# Substitutions in a minibinder against an Alistipes cupin

The starting design is a helical minibinder of 91 residues, set against a cupin type-2 domain-containing protein from Alistipes. Its first two helices and the loop between them rest on a surface made mostly of target loops. All structures and changes in binding described here are computed predictions, and none has been checked by measurement.

Target sequence: MSDGKGPTAERIAASSSSWNGEPLPAYPAGRPLVSLLRILIPPHARLEEHFHPVVNAGVVLRGELTVVAGNGTERTFRPGEGIVEMVGTLHYGENRGDDEVELVMFYAGAEGVPLSVKSEP

Starting binder: GIPPATPGQMDRVGRYLSHLRSGARALPARLLSGLAHIFLENLREEEGIQLSPSEVREFYRRLRRSARTRRDREFTRAFYDVGMEVARAAQ

Predicted structure:
């Protein structure tokens, strides 16, 4: 929100690489299907390990999200921080804190292409 | 049983597979079977489309004919293997 001086804009993320340094792939060919997910993670909860076939990025609104890649690399994102997520790398998100984590993720997808794929059922 | 896919459904699946393959080019080969599984699950659950063995073979031929990279060929094999397994289990 503007702080009494008129509209402002802040670039909270801009990258051609994911947060762990891996180059992002091209967007999928074909008809795009844009998705926005609002994700809520309870205290001390861990999401199932998965990978994304499509470019995705977002922002943490509340709490602190820790993302752990399959090779053990991890990063914690705080409220207001942008996330350029990995594509084709197994990972999971975890809330190690006592507050609920809330984030919004944008997926640059295509019709028929899943947003995520779990590593096991 | 499960009705055959209509011509419109077959066209839609073809487009989806083209999109999926383009995305798969960025993925490690070991992840392609999982991708194929969830793709087929989503077709059934969200679109009401369960491919028969003959329909899987038809898409396999299309994918193989147009494959341009090693990853395309790996995706094609993964789709065929998973697709046949799923299709046979559904009969």
């Amino acid at each position: 929100m503007s702080d009494g001086k008129g509209p402002t804009a802040e670039r909270i993320a801009a990258s051609s690489s994911s947060w762990n340094g891996e180059p992002l792939p091209a967007y999928p060919a074909g008809r795009p299907l844009v998705s926005l997910l609002r994700i809520l993670i309870p205290p001390h909860a861990r999401l199932e390990e998965h990978f994304h076939p499509v470019v995705n990025a977002g922002v943490v609104l509340r709490g602190e999200l820790t993302v752990v890649a399959g090779n053990g690399t991890e990063r914690t994102f705080r409220p207001g921080e942008g996330i350029v997520e990995m594509v084709g790398t197994l990972h999971y998100g975890e809330n190690r804190g006592d507050d609920e984590v809330e984030l919004v993720m944008f997926y640059a997808g295509a019709e028929g292409v899943p947003l995520s794929v779990k590593s096991e059922p | 049983g499960i009705p055959p896919a209509t011509p419109g459904q077959m066209d839609r699946v073809g487009r989806y597979l083209s999109h999926l393959r383009s995305g798969a080019r960025a993925l490690p080969a070991r992840l392609l079977s999982g991708l194929a599984h969830i793709f087929l699950e989503n077709l059934r659950e969200e679109e009401g489309i369960q491919l028969s063995p003959s329909e899987v073979r038809e898409f396999y031929r299309r994918l193989r004919r147009s494959a341009r990279t090693r990853r395309d060929r790996e995706f094609t094999r993964a789709f065929y293997d998973v697709g046949m397994e799923v299709a046979r289990a559904a009969q």

On binder helix 1, Y16, H19 and L20 meet the target stretch from A110 to V113, with H19 also reaching target G30 and R31. Binder S22 and A26 lie against target A29 and P25, respectively. Binder L27 and P28 in the loop, with L31 on helix 2, cover target F51, P53 and G88. Further along helix 2, L35, I38 and F39 meet target P53, G112, P114 and V117.

Each mutant carries one substitution in the reference, the best design so far, and is compared with it. The starting design is the first reference.

## 1. H19D

Binder H19, on helix 1, lies against target G30, R31, A110 and E111 and hydrogen-bonds to the backbones of R31 and E111. In the prediction, H19D appears to impair binding severely.

The mutant has no reliable placement on the target. Aspartate cannot donate a side-chain hydrogen bond, and its negative charge probably sits poorly near backbone carbonyls and the acidic target E111. The reference is unchanged.

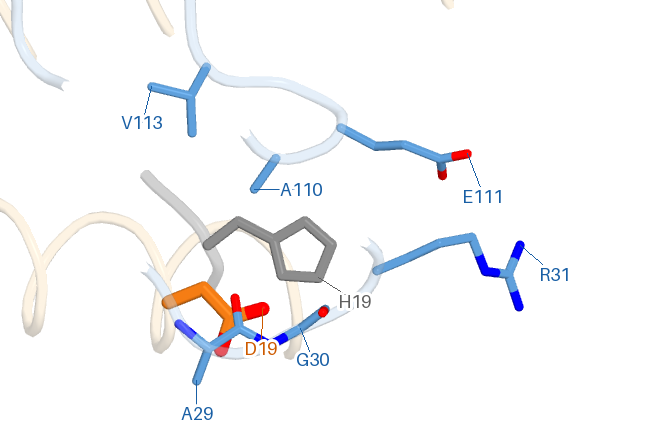
H19D, with the old side chain in gray, the new one in orange, and target residues including R31, A110 and E111 in blue. In every panel, a dashed line is a polar contact in that particular model; the text follows the consensus of the predictions, so the two can differ.

## 2. G34V

Binder G34, on helix 2, only grazes target V117. If G34V is made, the binder is expected to bind far worse.

Valine brushes target F51, V117, K118 and S119 without settling against them, and binder F39 loses its contact with target G112. The branched side chain may be too bulky for the gap, nudging the helix out of position. Glycine stays.

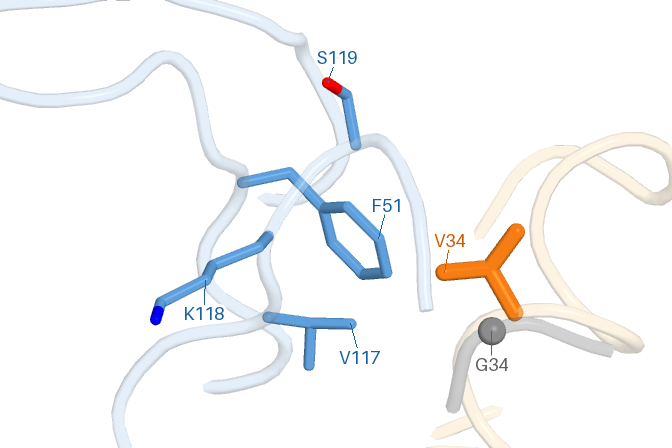
G34V beside target F51, V117, K118 and S119.

## 3. L31I

Binder L31, on helix 2, rests against target F51 and G88. The computed verdict on L31I is a greatly impaired binder, so leucine is kept.

No dependable complex emerges from which to read contacts. Isoleucine matches leucine in size and hydrophobicity but branches closer to the backbone, which suggests that shape matters at this spot.

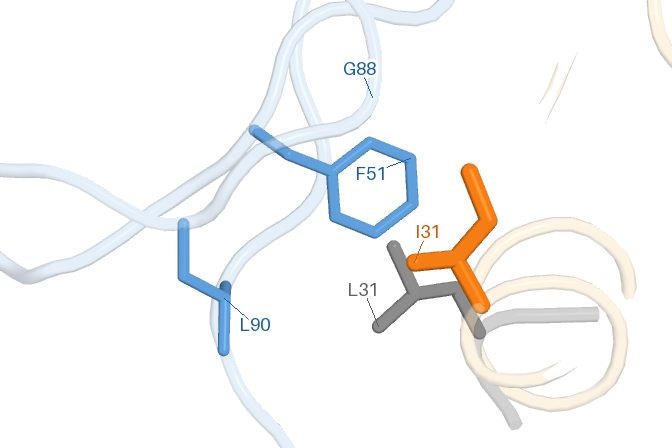
L31I with target F51, G88 and L90.

## 4. S22F

Binder S22, on helix 1, touches target A29 and hydrogen-bonds to its backbone. S22F brings a large predicted loss of affinity and is set aside.

The bound arrangement becomes uncertain. Phenylalanine has no hydroxyl to offer the target backbone, and its ring is probably hard to accommodate where a small serine fits.

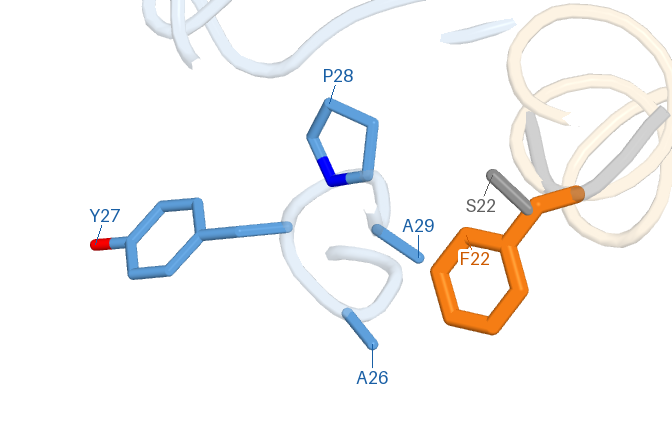
S22F next to target A26, Y27, P28 and A29.

## 5. L27Q

Binder L27, in the loop after helix 1, nestles against target F51 and P53. L27Q is predicted to leave the binder much weaker.

The mutant cannot be placed with confidence. Target F51 and P53 offer nonpolar rings, and a glutamine amide would likely give up water there without finding hydrogen-bond partners. The reference keeps leucine.

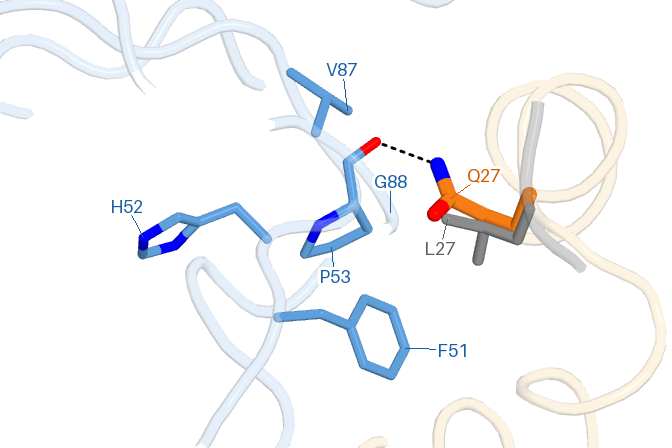
L27Q among target F51, H52, P53, V87 and G88.

## 6. H19N

Binder H19 spans target G30 and R31 on one side and A110 and E111 on the other, with a hydrogen bond to the backbone of each stretch. As modelled, H19N appears to improve binding greatly, and this mutant becomes the reference.

Asparagine keeps only the packing on target A110 and the hydrogen bond to the E111 backbone, so the contacts alone do not explain the gain. A compact, neutral amide may make that bond with less strain than histidine. Aspartate has almost the same shape but fares badly, which points to charge or hydrogen-bond donation as the difference.

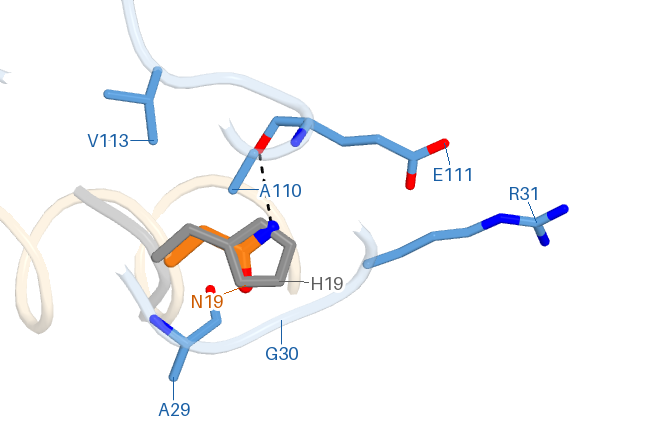
H19N with target G30, R31, A110 and E111.

## 7. S22Y

In the new reference, binder S22 still touches target A29 and bonds to its backbone. If tyrosine takes its place, the binder is predicted to bind worse.

The ring lies against target P28 and A29, but the hydrogen bond is gone. Taken with S22F, this suggests that aromatic bulk is a poor trade for a small polar group close to the target backbone. Serine stays.

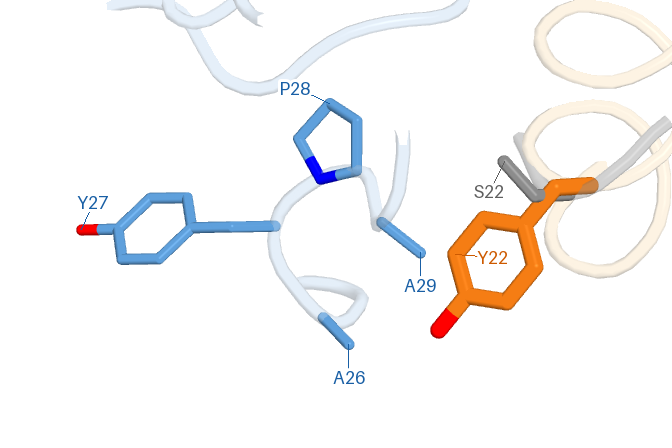
S22Y alongside the target stretch from A26 to A29.

## 8. Y16H

Binder Y16, on helix 1, lies over target E111 and G112. For Y16H, the predicted verdict is an impaired binder, and the reference stands.

Histidine touches the same target residues, so the cause is not evident from the contacts. A glycine such as target G112 leaves its backbone exposed, and a smaller, more polar ring may cover it less well.

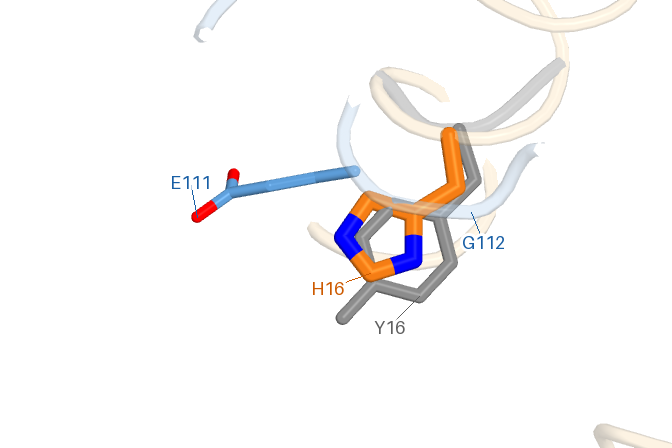
Y16H with target E111 and G112.

## 9. L35G

Binder L35 reaches from helix 2 to target P53 and P114. L35G gives a steep drop in predicted affinity and is not kept.

No trustworthy bound structure results. Glycine removes the nonpolar side chain that bridges the target prolines, probably leaving a hollow, and its flexibility may also loosen the helix.

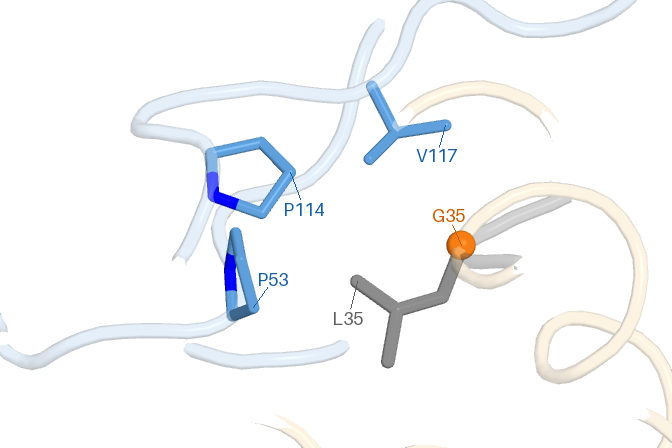
L35G near target P53, P114 and V117.

## 10. Y16N

This substitution puts a short amide in place of the binder Y16 ring, which covers target E111 and G112. Y16N is expected to leave the binder far weaker.

Asparagine still reaches both target residues. The predicted loss is greater than with histidine, which fits the idea that a broad, flat surface counts for more here than merely touching the loop. Tyrosine remains.

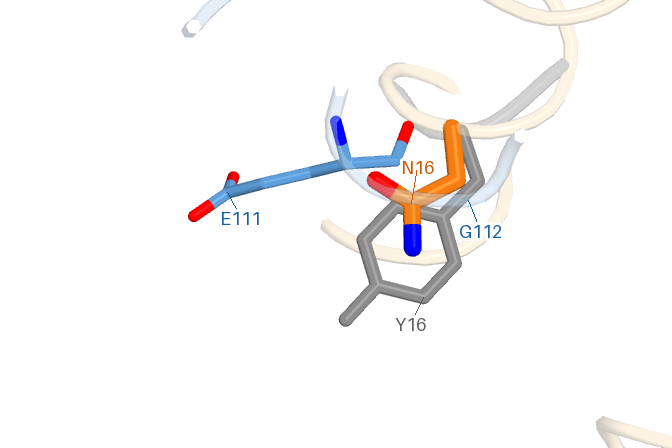
Y16N beside target E111 and G112.

## 11. A26V

Binder A26, at the end of helix 1, sits against target P25. By computation, A26V appears to impair binding, so alanine is retained.

Valine touches the same proline and gains no other partner. The contacts give no clear cause, though a side chain branched at its first carbon may crowd the site or suit the helix less well.

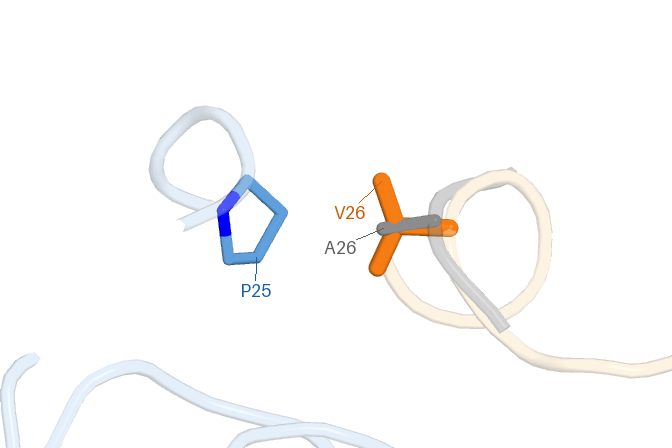
A26V facing target P25.

## 12. G23A

Binder G23, on helix 1, makes only glancing contact with target P28 and P53. If G23A is made, the binder is predicted to bind better. The substitution joins H19N in the reference.

Alanine lightly touches target P28, P53 and now V113, while neighbouring binder S22 gains packing against target P28. The methyl group may fill a little spare room, and alanine's preference for helices may steady this part of the binder.

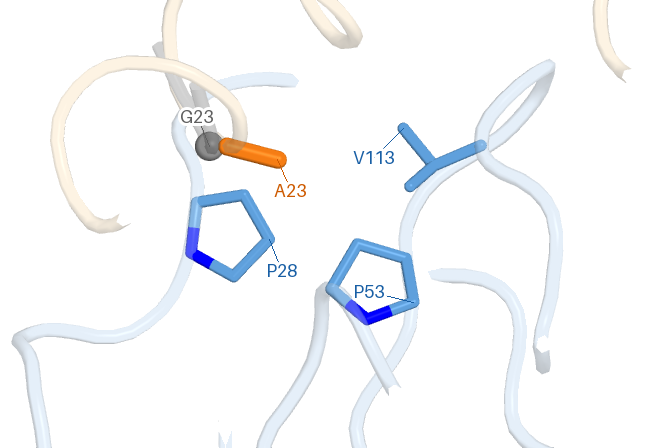
G23A amid target P28, P53 and V113.

## 13. G34A

Binder G34, on helix 2, is just within reach of target V117. The computed verdict on G34A is a roughly equivalent binder, and the substitution is not carried forward.

Alanine skims target F51 and V117. There seems to be room for a methyl group, though not for valine, but these faint contacts bring no evident benefit.

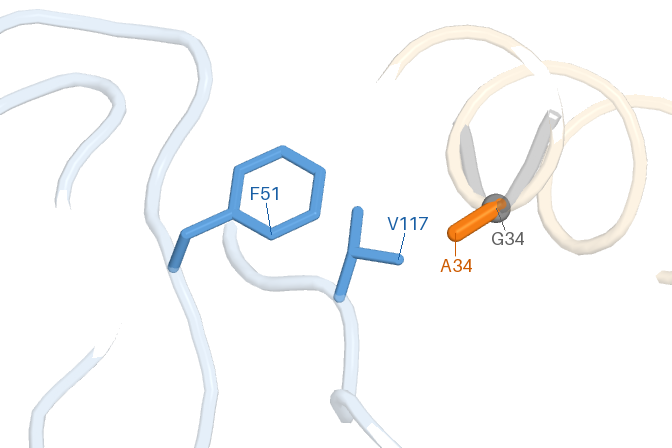
G34A with target F51 and V117.

## 14. R77E

Binder R77, on helix 4, has no lasting contact with the target. R77E reverses its charge, and predicted affinity stays about level.

Glutamate makes no lasting contact either. The position is probably too far from the interface for its charge to matter, and the reference keeps arginine.

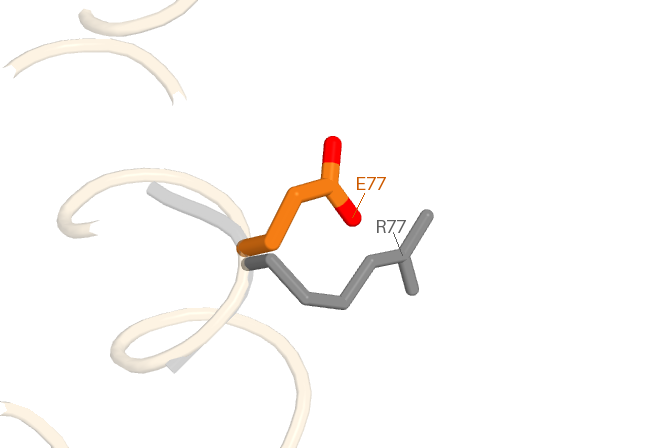
R77E, with no target residue near enough to be drawn.

## 15. P28I

Binder P28, in the loop between helices 1 and 2, leans on target G88. P28I is predicted to leave a much weaker binder and is discarded.

The mutant's position on the target is unresolved, so its contacts are unknown. One possibility is that the larger hydrophobic side chain disturbs the way this loop fits against the target.

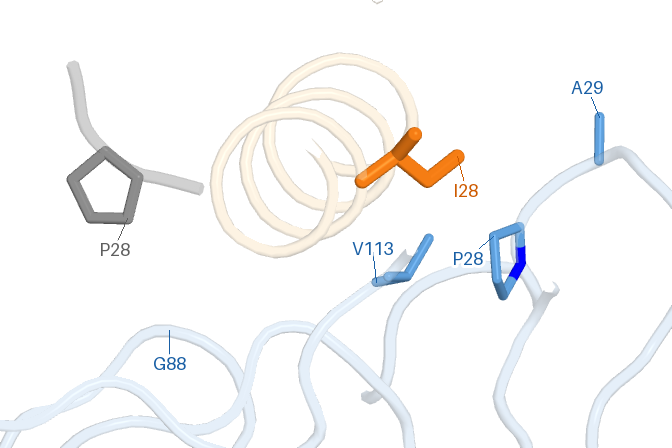
The P28I mutant laid onto the reference's pose, with target P28, A29, G88 and V113.

## 16. P28T

Threonine now replaces the same binder proline, which touches target G88. In the prediction, P28T appears to have little effect on binding, and the reference is unchanged.

Threonine holds no consistent contact with the target, so neither the proline ring nor its contact with target G88 seems essential. Since threonine and isoleucine both branch near the backbone, isoleucine's trouble more likely comes from its size or hydrophobicity.

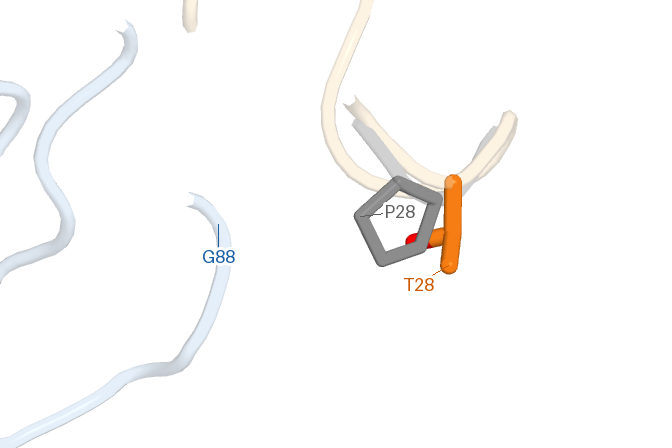
P28T next to target G88.

## 17. H37R

Binder H37 sits on helix 2 without steadily touching the target. If H37R is made, the binder is expected to bind about equally well.

Arginine also finds no stable partner despite its longer reach. This position seems to contribute little, even though its helix forms part of the interface. Histidine stays.

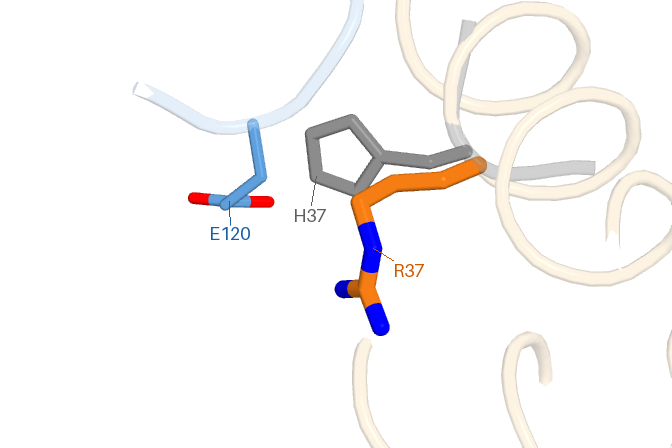
H37R with target E120.

## 18. Y16F

Binder Y16 rests on target E111 and G112, and Y16F removes only its hydroxyl. The predicted verdict is an about equally good binder, so the reference keeps tyrosine.

Phenylalanine preserves both contacts. Read alongside the histidine and asparagine mutants, this suggests that the six-membered aromatic ring does the work and the hydroxyl is dispensable.

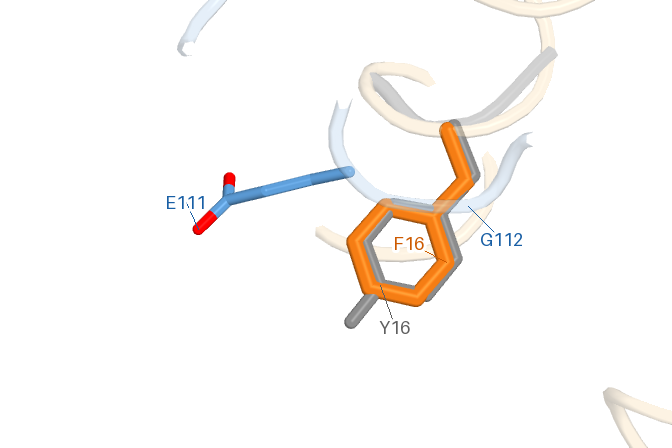
Y16F against target E111 and G112.

## 19. L20F

Binder L20, on helix 1, presses against target V113. L20F produces a large loss of predicted affinity and is not adopted.

Phenylalanine reaches target P114 as well as V113, but contacts change on helix 2. Binder L35 trades target P114 for F51, and binder F39 loses target G112. The larger ring probably intrudes on space that helix 2 needs, so a local gain in contact upsets the packing around it.

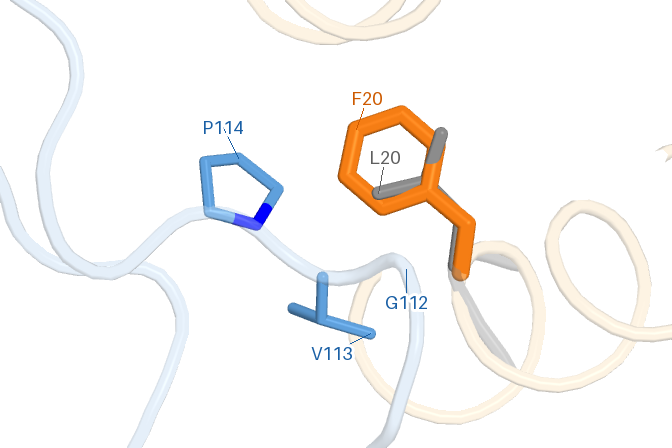
L20F with target G112, V113 and P114.

## The best design

The best design carries H19N and G23A. It is predicted to bind far better than the start, and its interface is modelled with confidence.

Final binder: GIPPATPGQMDRVGRYLSNLRSAARALPARLLSGLAHIFLENLREEEGIQLSPSEVREFYRRLRRSARTRRDREFTRAFYDVGMEVARAAQ

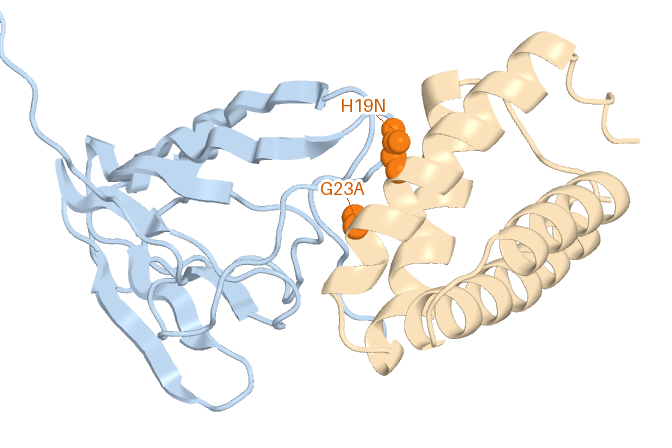
The final complex, with the target in pale blue, the binder in pale orange, and the side chains changed by H19N and G23A as orange spheres.

## What this target wants from a binder

The predictions favor small, neutral polar side chains where the target's loops offer their backbone. Asparagine at binder position 19 bonds to target E111, and serine at position 22 bonds to target A29. Aspartate at 19 and aromatic rings at 22 are disfavored. At binder position 16, over target E111 and G112, tyrosine or phenylalanine is preferred to smaller, more polar residues.

The nonpolar part of the modelled interface rests on binder leucines: L20 on target V113, L27 on target F51 and P53, L31 on target F51 and G88, and L35 on target P53 and P114. The predictions argue against an aromatic ring at 20, an amide at 27, altered branching at 31 and removal of the side chain at 35. Binder I38 and F39 extend this surface, but their preferences are untested.

Where the helices pass close to the target, small side chains are favored: alanine at binder positions 23 and 26, and glycine or alanine at 34, with valine best avoided at both 26 and 34. Binder position 28 accepts proline or threonine but not isoleucine, while the substitutions at 37 and 77 make little difference. Overall, the predictions favor keeping the leucine packing intact and surrounding it with side chains that fit closely, even when a larger one would touch more of the target.